# A minibinder against a DUF922 domain-containing protein

An exposed β-strand poses a double problem of recognition: a partner must satisfy its backbone hydrogen bonds while accommodating the charged and nonpolar side chains around it. Here the strand belonged to a DUF922 domain-containing protein from Bacteroidota, and the partner was a 63-residue minibinder. All structures and binding effects described were computed, not measured.

Target sequence: MLRVIILIFLSFFLVQDEPTISWNATDKLNWSDFQAEPKTYEDVIAVTASGLSFGYSTKRFSTGRIEYEFDVTAHFYPDKSWYVKEHVTDITLSHERLHFDITELHARKFRQRVSSFKFSQKIDDEMESLNAEIHDELRVMQNQYDLETSHSRLVPQQLKWQEYIKSELKKLNKFSY

Starting binder: MSFKEILKKIVEAASKIEPGESVTLEIRETDADGNRYYFKARLRRSKDGTKVYLEYAEFRKEK

Computed backbone of the complex, before any changes:
């Protein structure tokens, strides 16, 4: 009979679930999902708090064999996202939705790179490097998006970005969950 | 990092070790805020295959 004795490690961790919304192709964000208090000291009228959570596990067997599992998810954080009701429009909502789409795009890029990477005994360093690359690319694209659209104020650029991201997501459709 | 997910990975790892062998399971997670979570456990199956021992466990949260 196999027994697993796990009682000791219960004293070593505290895990809290933060409320999140996982990215979904059909269930788009709505303003009711933006639940944080607006910040009145900024020019910004809406904030999408989204990001990647990623995890991996390794099993290093005494035989020398290594197995790994990888998971990455794009999350939206309702309790950190907000809007100024008096100032937002439908274009504002489209802009915030695309911030989350850009985050999903980078989840798919991460999955693609992991799927093609030839991991070694240095998998922890290799995974950390991939993670750093993806987060830097995500940060750059999110900043470029806001710069080029002037935070949704430039409608032609907003629409151009929406088509661009839609196309990029389709190219990586096989890395969707 | 949920407790339920860690337990599932421990049970899975335990099921994969041969009698007299061991496995080191490491779980790393980074949330969207950049909080890093780390879990490590070393499991060993007895030579007769009837028991699995937890030899070491560690959990860390980093910022």
């Amino acid at each position: 009979m196999l027994r697993v004795i796990i009682l000791i490690f219960l004293s070593f961790f505290l895990v809290q679930d933060e409320p999140t919304i996982s990215w979904n192709a059909t269930d788009k964000l709505n303003w009711s999902d933006f639940q944080a208090e607006p910040k009145t000291y900024e020019d910004v009228i809406a904030v999408t708090a989204s990001g990647l959570s990623f995890g991996y596990s390794t099993k290093r067997f005494s035989t020398g064999r290594i197995e790994y599992e990888f998971d990455v998810t794009a999350h939206f954080y309702p309790d950190k996202s907000w809007y100024v009701k008096e100032h937002v429009t439908d274009i504002t909502l489209s802009h915030e939705r695309l911030h989350f789409d850009i985050t999903e795009l980078h989840a798919r890029k991460f999955r693609q790179r992991v799927s093609s990477f030839k991991f070694s005994q240095k998998i922890d360093d290799e995974m950390e490097s991939l993670n750093a690359e993806i987060h830097d690319e995500l940060r750059v694209m999110q900043n470029q998006y806001d710069l080029e659209t002037s935070h949704s104020r430039l409608v032609p650029q907003q629409l151009k970005w929406q088509e661009y991201i839609k196309s990029e997501l389709k190219k990586l459709n096989k890395f969707s969950y | 990092m949920s407790f339920k997910e860690i337990l599932k990975k421990i049970v899975e790892a335990a099921s994969k070790i041969e009698p007299g062998e061991s496995v080191t399971l490491e779980i790393r997670e980074t949330d969207a805020d950049g909080n890093r979570y780390y879990f490590k456990a070393r499991l060993r199956r007895s030579k007769d295959g009837t028991k699995v021992y937890l030899e070491y466990a560690e959990f860390r949260k980093e910022k």

In the starting model, the binder's first strand paired with the target between target Phe54 and Ser62, with its helix alongside. Each variant was made from the parent sequence, the best design up to that point. Substituted positions are always the binder's.

1. The first variant had tryptophan in place of Met1 and Val52, phenylalanine in place of Ile10, and aspartate in place of Glu29. Of these, only Glu29 had kept any contact, grazing target Phe54 and Gly55. Against the target, this form was predicted to perform far worse than the parent sequence. Trp1 lay against target Gly55, Tyr56 and Asp71, Phe10 met target Ile5 and Phe9, and the pose shifted. The added bulk may have displaced the binder, though no substitution was isolated.

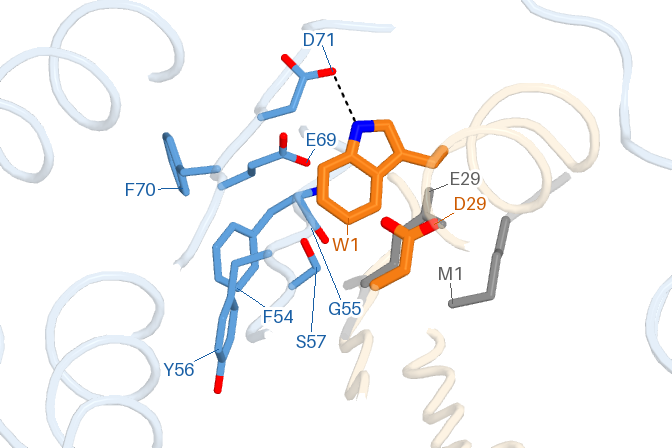
Trp1 and Asp29 near target Phe54, Gly55, Tyr56 and Asp71, the old binder laid onto the new pose, with old side chains gray, new ones orange and target residues blue. Each close-up shows one of several predicted models, with close polar atoms joined by dashes; the text follows the consensus of the predictions, so the two can differ.

2. Methionine took the place of Glu26, a first-strand residue that paired with the backbone of target Thr58 and formed a salt bridge with target Arg60, near target Asp124. The binder's predicted hold was far weaker. No reliable pose emerged, suggesting that the salt bridge helped to locate the strand.

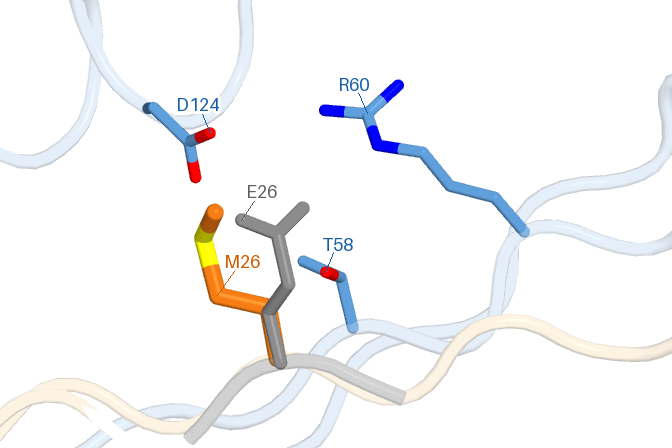
Met26 with target Thr58, Arg60 and Asp124, the variant laid onto the earlier pose.

3. Glycine replaced Ala32, and leucine replaced Tyr53. Ala32, in a loop, had rested on target Gly51 and Tyr77, while Tyr53 had no steady partner. Predicted binding was on par with that of the parent sequence. Gly32 gave up the packing but kept a backbone hydrogen bond to target Tyr77, so the methyl group appeared dispensable.

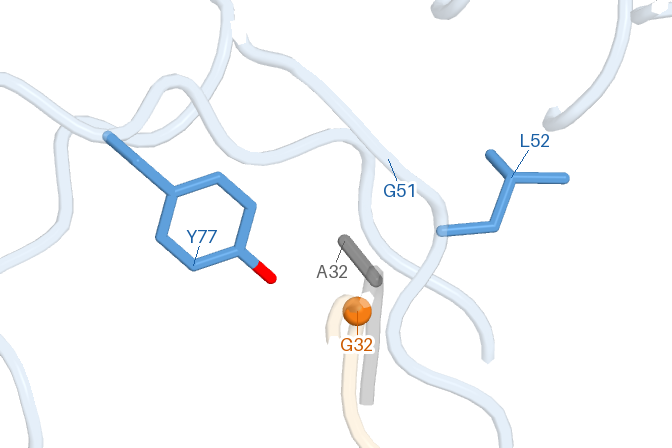
Glycine in place of Ala32, near target Gly51, Leu52 and Tyr77.

4. This variant carried phenylalanine in place of Glu12, leucine in place of Ile27 and Phe39, and glutamine in place of Phe59. Glu12 had sat near target Glu69, Ile27 had brushed the target strand, and Phe39 and Phe59 had covered target Phe9, Phe12 and Phe13 between them. Association was strongly disfavored in the prediction. Leu39 and Gln59 met target Phe12, while binder Phe3 lost target Phe9 and Phe13. Disturbed aromatic packing was one possible cause.

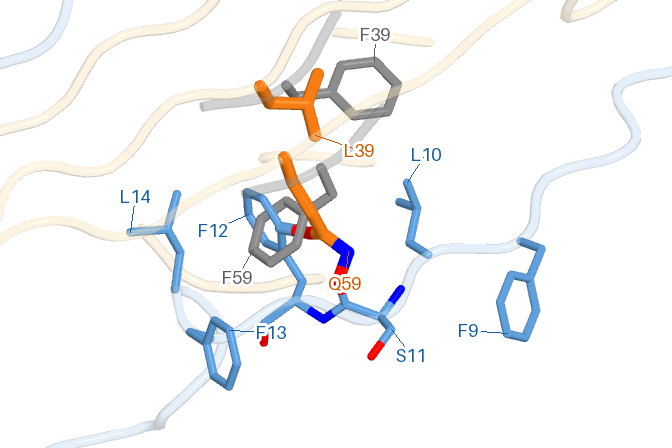
Gln59 and Leu39 near target Phe9, Ser11, Phe12 and Phe13.

5. Leucine went in place of Phe3, valine of Ile10, isoleucine of Thr24, and glutamate of Lys61. Helical Phe3 had touched target Phe9, Leu10 and Phe13, and Thr24 had paired with the backbone of target Arg60; the others lacked steady contacts. This form was expected to perform much like the parent sequence. Leu3 retained both aromatic partners and Ile24 the pairing, which probably explained the tolerance.

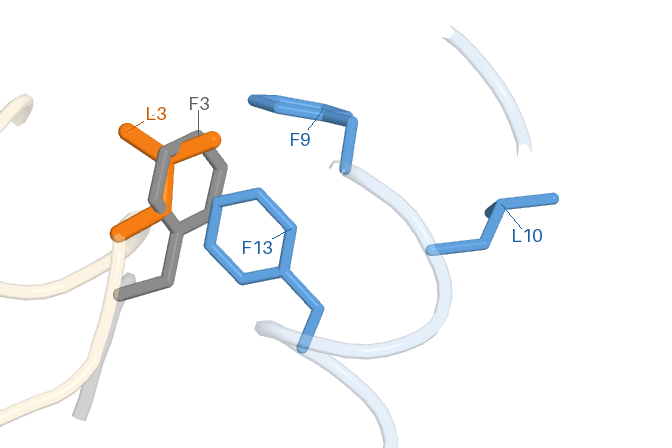
Leucine in place of Phe3, beside target Phe9, Leu10 and Phe13.

6. Leucine replaced both Phe3, on the same nonpolar patch, and the loop residue Asp33, which bridged to target Lys80 but lay near target Glu18. The modelled hold was stronger, and this variant became the parent sequence. Leu3 touched target Leu10, and Leu33 packed against target Glu18, Tyr77 and Lys80. Exchanging mixed electrostatics for nonpolar contact at position 33 was a plausible cause, although it was never tested alone.

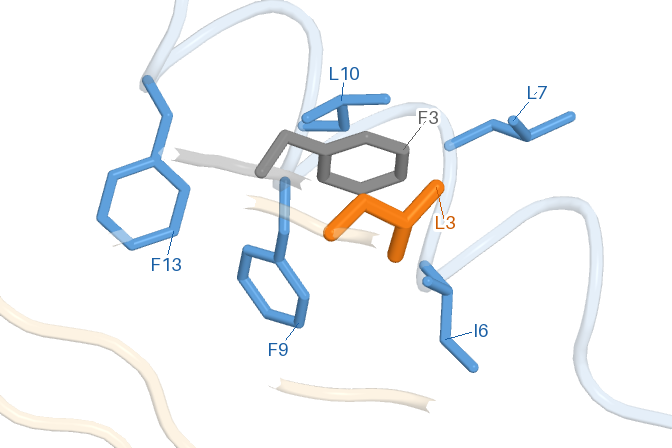
Leucine in place of Phe3, near target Ile6, Phe9, Leu10 and Phe13.

7. Phenylalanine was put in place of the newly packed Leu33, and threonine in place of Tyr37, which had no steady contact. Computed binding matched that of the parent sequence. The binder adopted a different pose, with Phe33 on target Val47 and Ala49, so the ring was not simply filling the leucine's site.

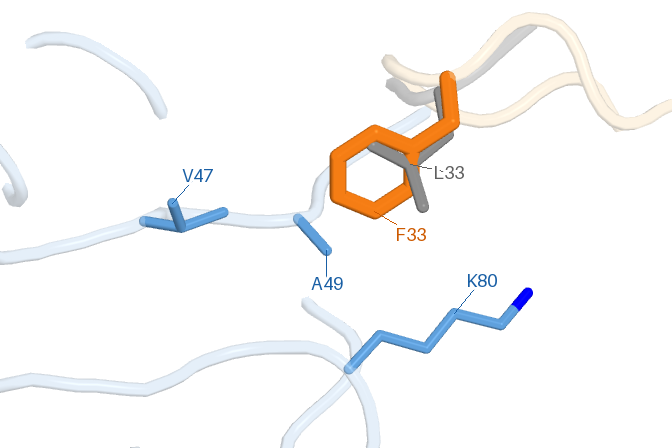
Phe33 with target Val47, Ala49 and Lys80, the old binder laid onto the new pose.

8. Valine replaced Ile6, which touched target Phe13, and tyrosine replaced Phe59, which touched target Phe12 and Phe13. Predicted association was on par with the parent sequence. Val6 kept its partner and Tyr59 kept target Phe12, as might be expected of conservative substitutions.

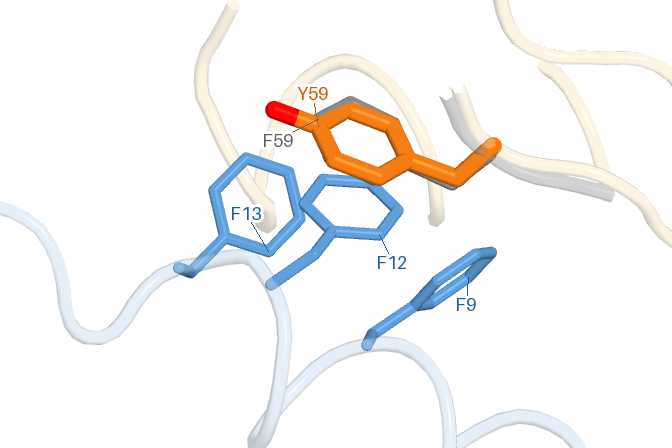
Tyrosine in place of Phe59, near target Phe9, Phe12 and Phe13.

9. Leucine in place of Tyr53, a third-strand residue without steady target contact, was next tried alone. This form was predicted to outperform the parent sequence and was carried forward. Leu53 made no steady contact either, so the interface did not explain the gain, which had not appeared in variant 3.

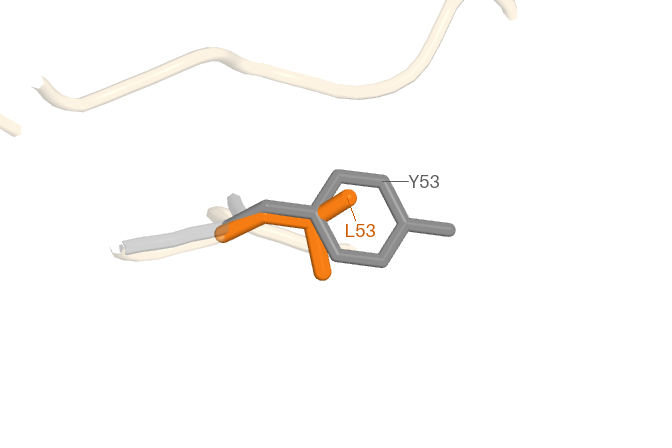
Leucine in place of Tyr53, with no target residue close enough to be drawn.

10. Glycine replaced Ala32, phenylalanine Tyr37, glutamate Lys47, and arginine Lys61. In this parent sequence, Ala32 packed on target Gly51, Leu52 and Tyr77, Tyr37 hydrogen-bonded to target Asp17, Lys61 touched target Val15, and Lys47 had no steady partner. The predicted hold was stronger, and all four substitutions were retained. Gly32 preserved backbone hydrogen bonds to target Leu52 and Tyr77, while the other three made no steady contact. The contacts did not reveal the source of the gain.

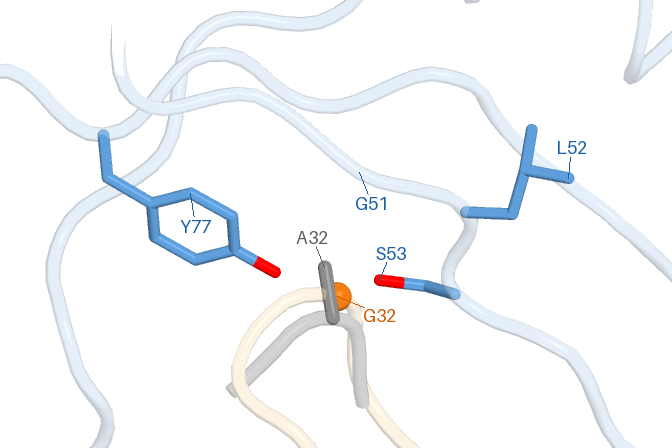
Glycine in place of Ala32, beside target Gly51, Leu52, Ser53 and Tyr77.

11. Leucine took the place of Phe59, which by now had no lasting target contact. Binding was computed to be about equal to that of the parent sequence. Leu59 reached target Phe12, apparently to little effect.

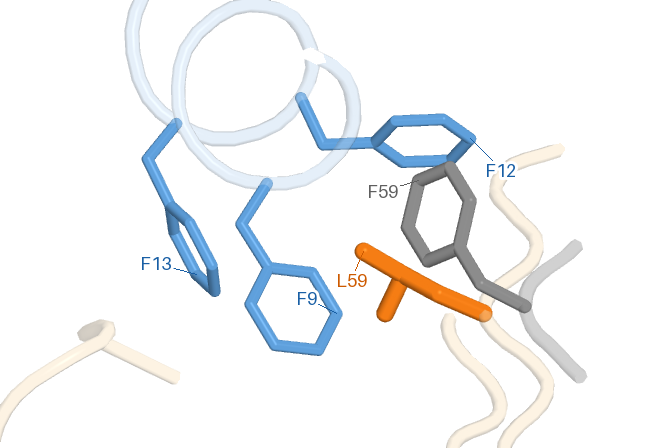
Leucine in place of Phe59, near target Phe9, Phe12 and Phe13.

12. Valine replaced Ile27, which only skimmed target Tyr56 and Ser57. Modelled association was level with the parent sequence. Val27 made the same glancing contacts, suggesting that the missing carbon had contributed little.

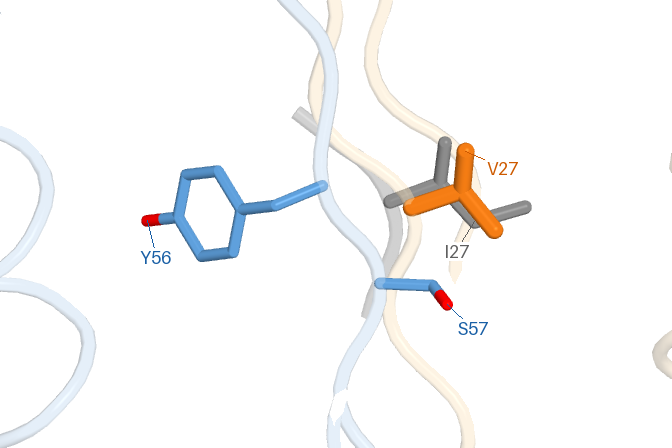
Valine in place of Ile27, beside target Tyr56 and Ser57.

13. Aspartate was put in place of Ala13, a helix residue resting on target Lys59. This form was predicted to perform far worse than the parent sequence. Asp13 formed a salt bridge with that lysine, but binder Lys16 lost its packing on target Phe61 and its bridge to target Glu67. A carboxylate in this close contact probably cost more, in desolvation and disturbed packing, than the ion pair returned.

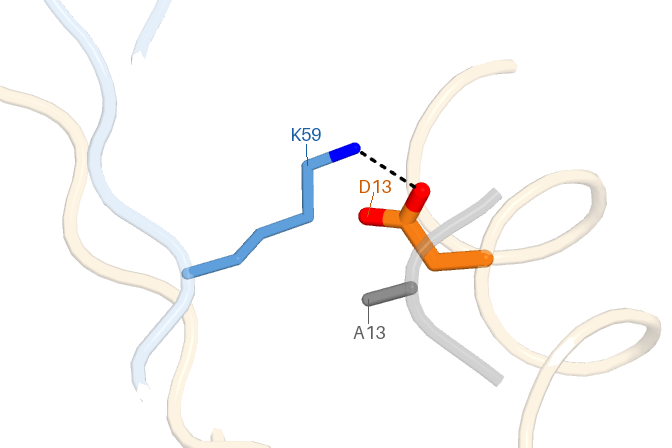
Aspartate in place of Ala13, beside target Lys59.

14. Tyrosine replaced Glu26, the partner of target Thr58 and Arg60. The expected hold was much weaker. The binder took a different pose, in which Tyr26 paired with the backbone of target Tyr56 and hydrogen-bonded to target Asp124. As with methionine, losing the carboxylate seemed to release the strand from its register.

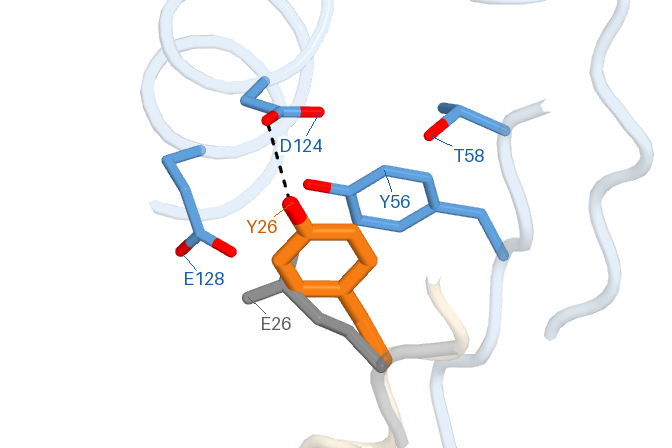
Tyr26 with target Tyr56, Thr58, Asp124 and Glu128, the old binder laid onto the new pose.

15. Isoleucine replaced Thr24, backbone-paired with target Arg60, and glutamate replaced the unengaged Phe59. Predicted binding was comparable to that of the parent sequence. Glu59 touched target Phe12, and Ile24 kept the pairing, presumably because either β-branched residue suits a strand.

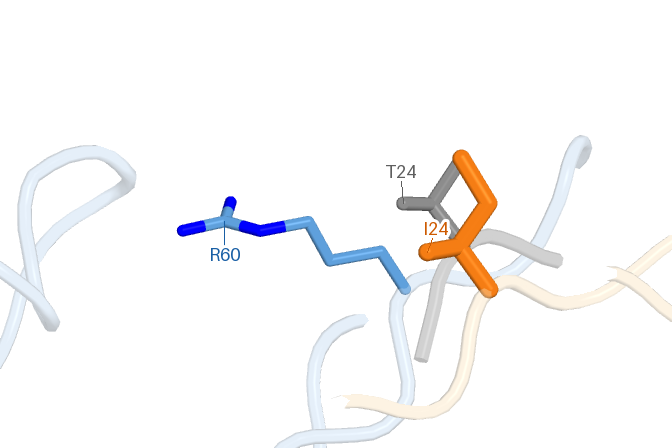
Isoleucine in place of Thr24, beside target Arg60.

16. Tyrosine went in place of Glu21 and Leu25, aspartate of Glu29, and histidine of Phe59. Glu21 had packed on target Thr63 and Glu29 on target Gly55, Leu25 had brushed target Ser57 to Lys59, and Phe59 had no steady partner. Computed association was heavily disfavored, and no pose could be assigned with confidence. Three substitutions lay in the pairing strand and may have disrupted it, but their effects could not be separated.

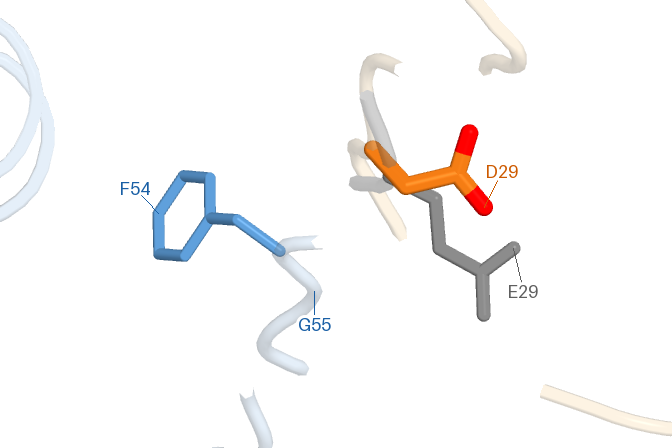
Asp29 with target Phe54 and Gly55, the variant laid onto the earlier pose.

17. Isoleucine took the place of Gly32, whose backbone bonded to target Leu52 and Tyr77. This form was predicted to fare far worse than the parent sequence. Ile32 packed on target Gly51, Leu52 and Tyr77, but both hydrogen bonds vanished, and binder Leu33 lost target Glu18 and Tyr77. A branched side chain probably pushed away a loop that had room for glycine or alanine.

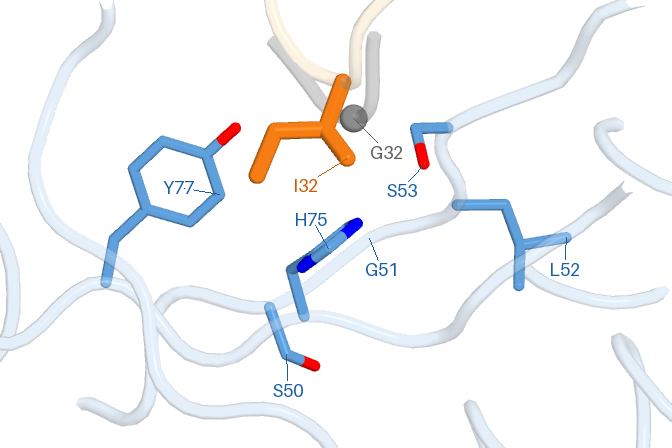
Isoleucine in place of Gly32, near target Gly51, Leu52 and Tyr77.

The best design was variant 10, which carried Leu3, Gly32, Leu33, Phe37, Glu47, Leu53 and Arg61. It was predicted to bind far better than the starting design, with a confidently modelled interface.

Final binder: MSLKEILKKIVEAASKIEPGESVTLEIRETDGLGNRFYFKARLRRSEDGTKVLLEYAEFRREK

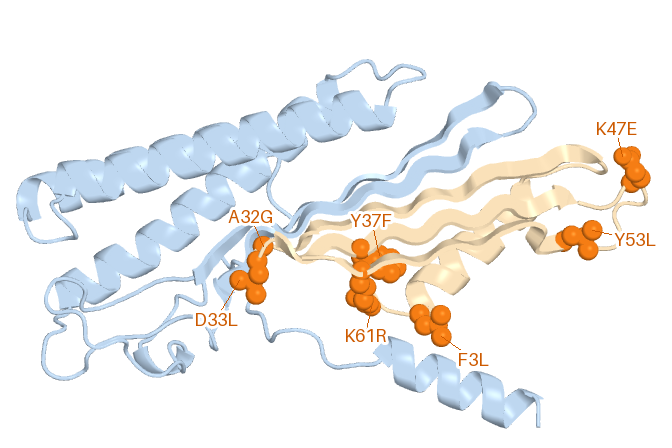
The final complex, target pale blue and binder pale orange, with side chains that differ from the start as orange spheres.

The predictions favored a binder whose residues 22 to 32 paired, at alternating positions, with the target backbone from Ser62 to Leu52. Within that strand they favored Glu26 opposite target Arg60; binder Arg28 also bridged to target Asp124, but was never varied. The loop was best served by a very small residue at 32, with leucine at 33 against target Glu18, Tyr77 and Lys80. On the helix, alanine at 13 suited target Lys59, with binder Lys9 and Lys16 bridging to target Glu69 and Glu67. Leucine at 53 was favored for reasons the contacts did not show, while positions 24, 27 and 59 tolerated some variation. The substitutions to avoid, on these predictions, were a large neutral residue at 26, branched bulk at 32 and a carboxylate at 13, even where they offered new contacts.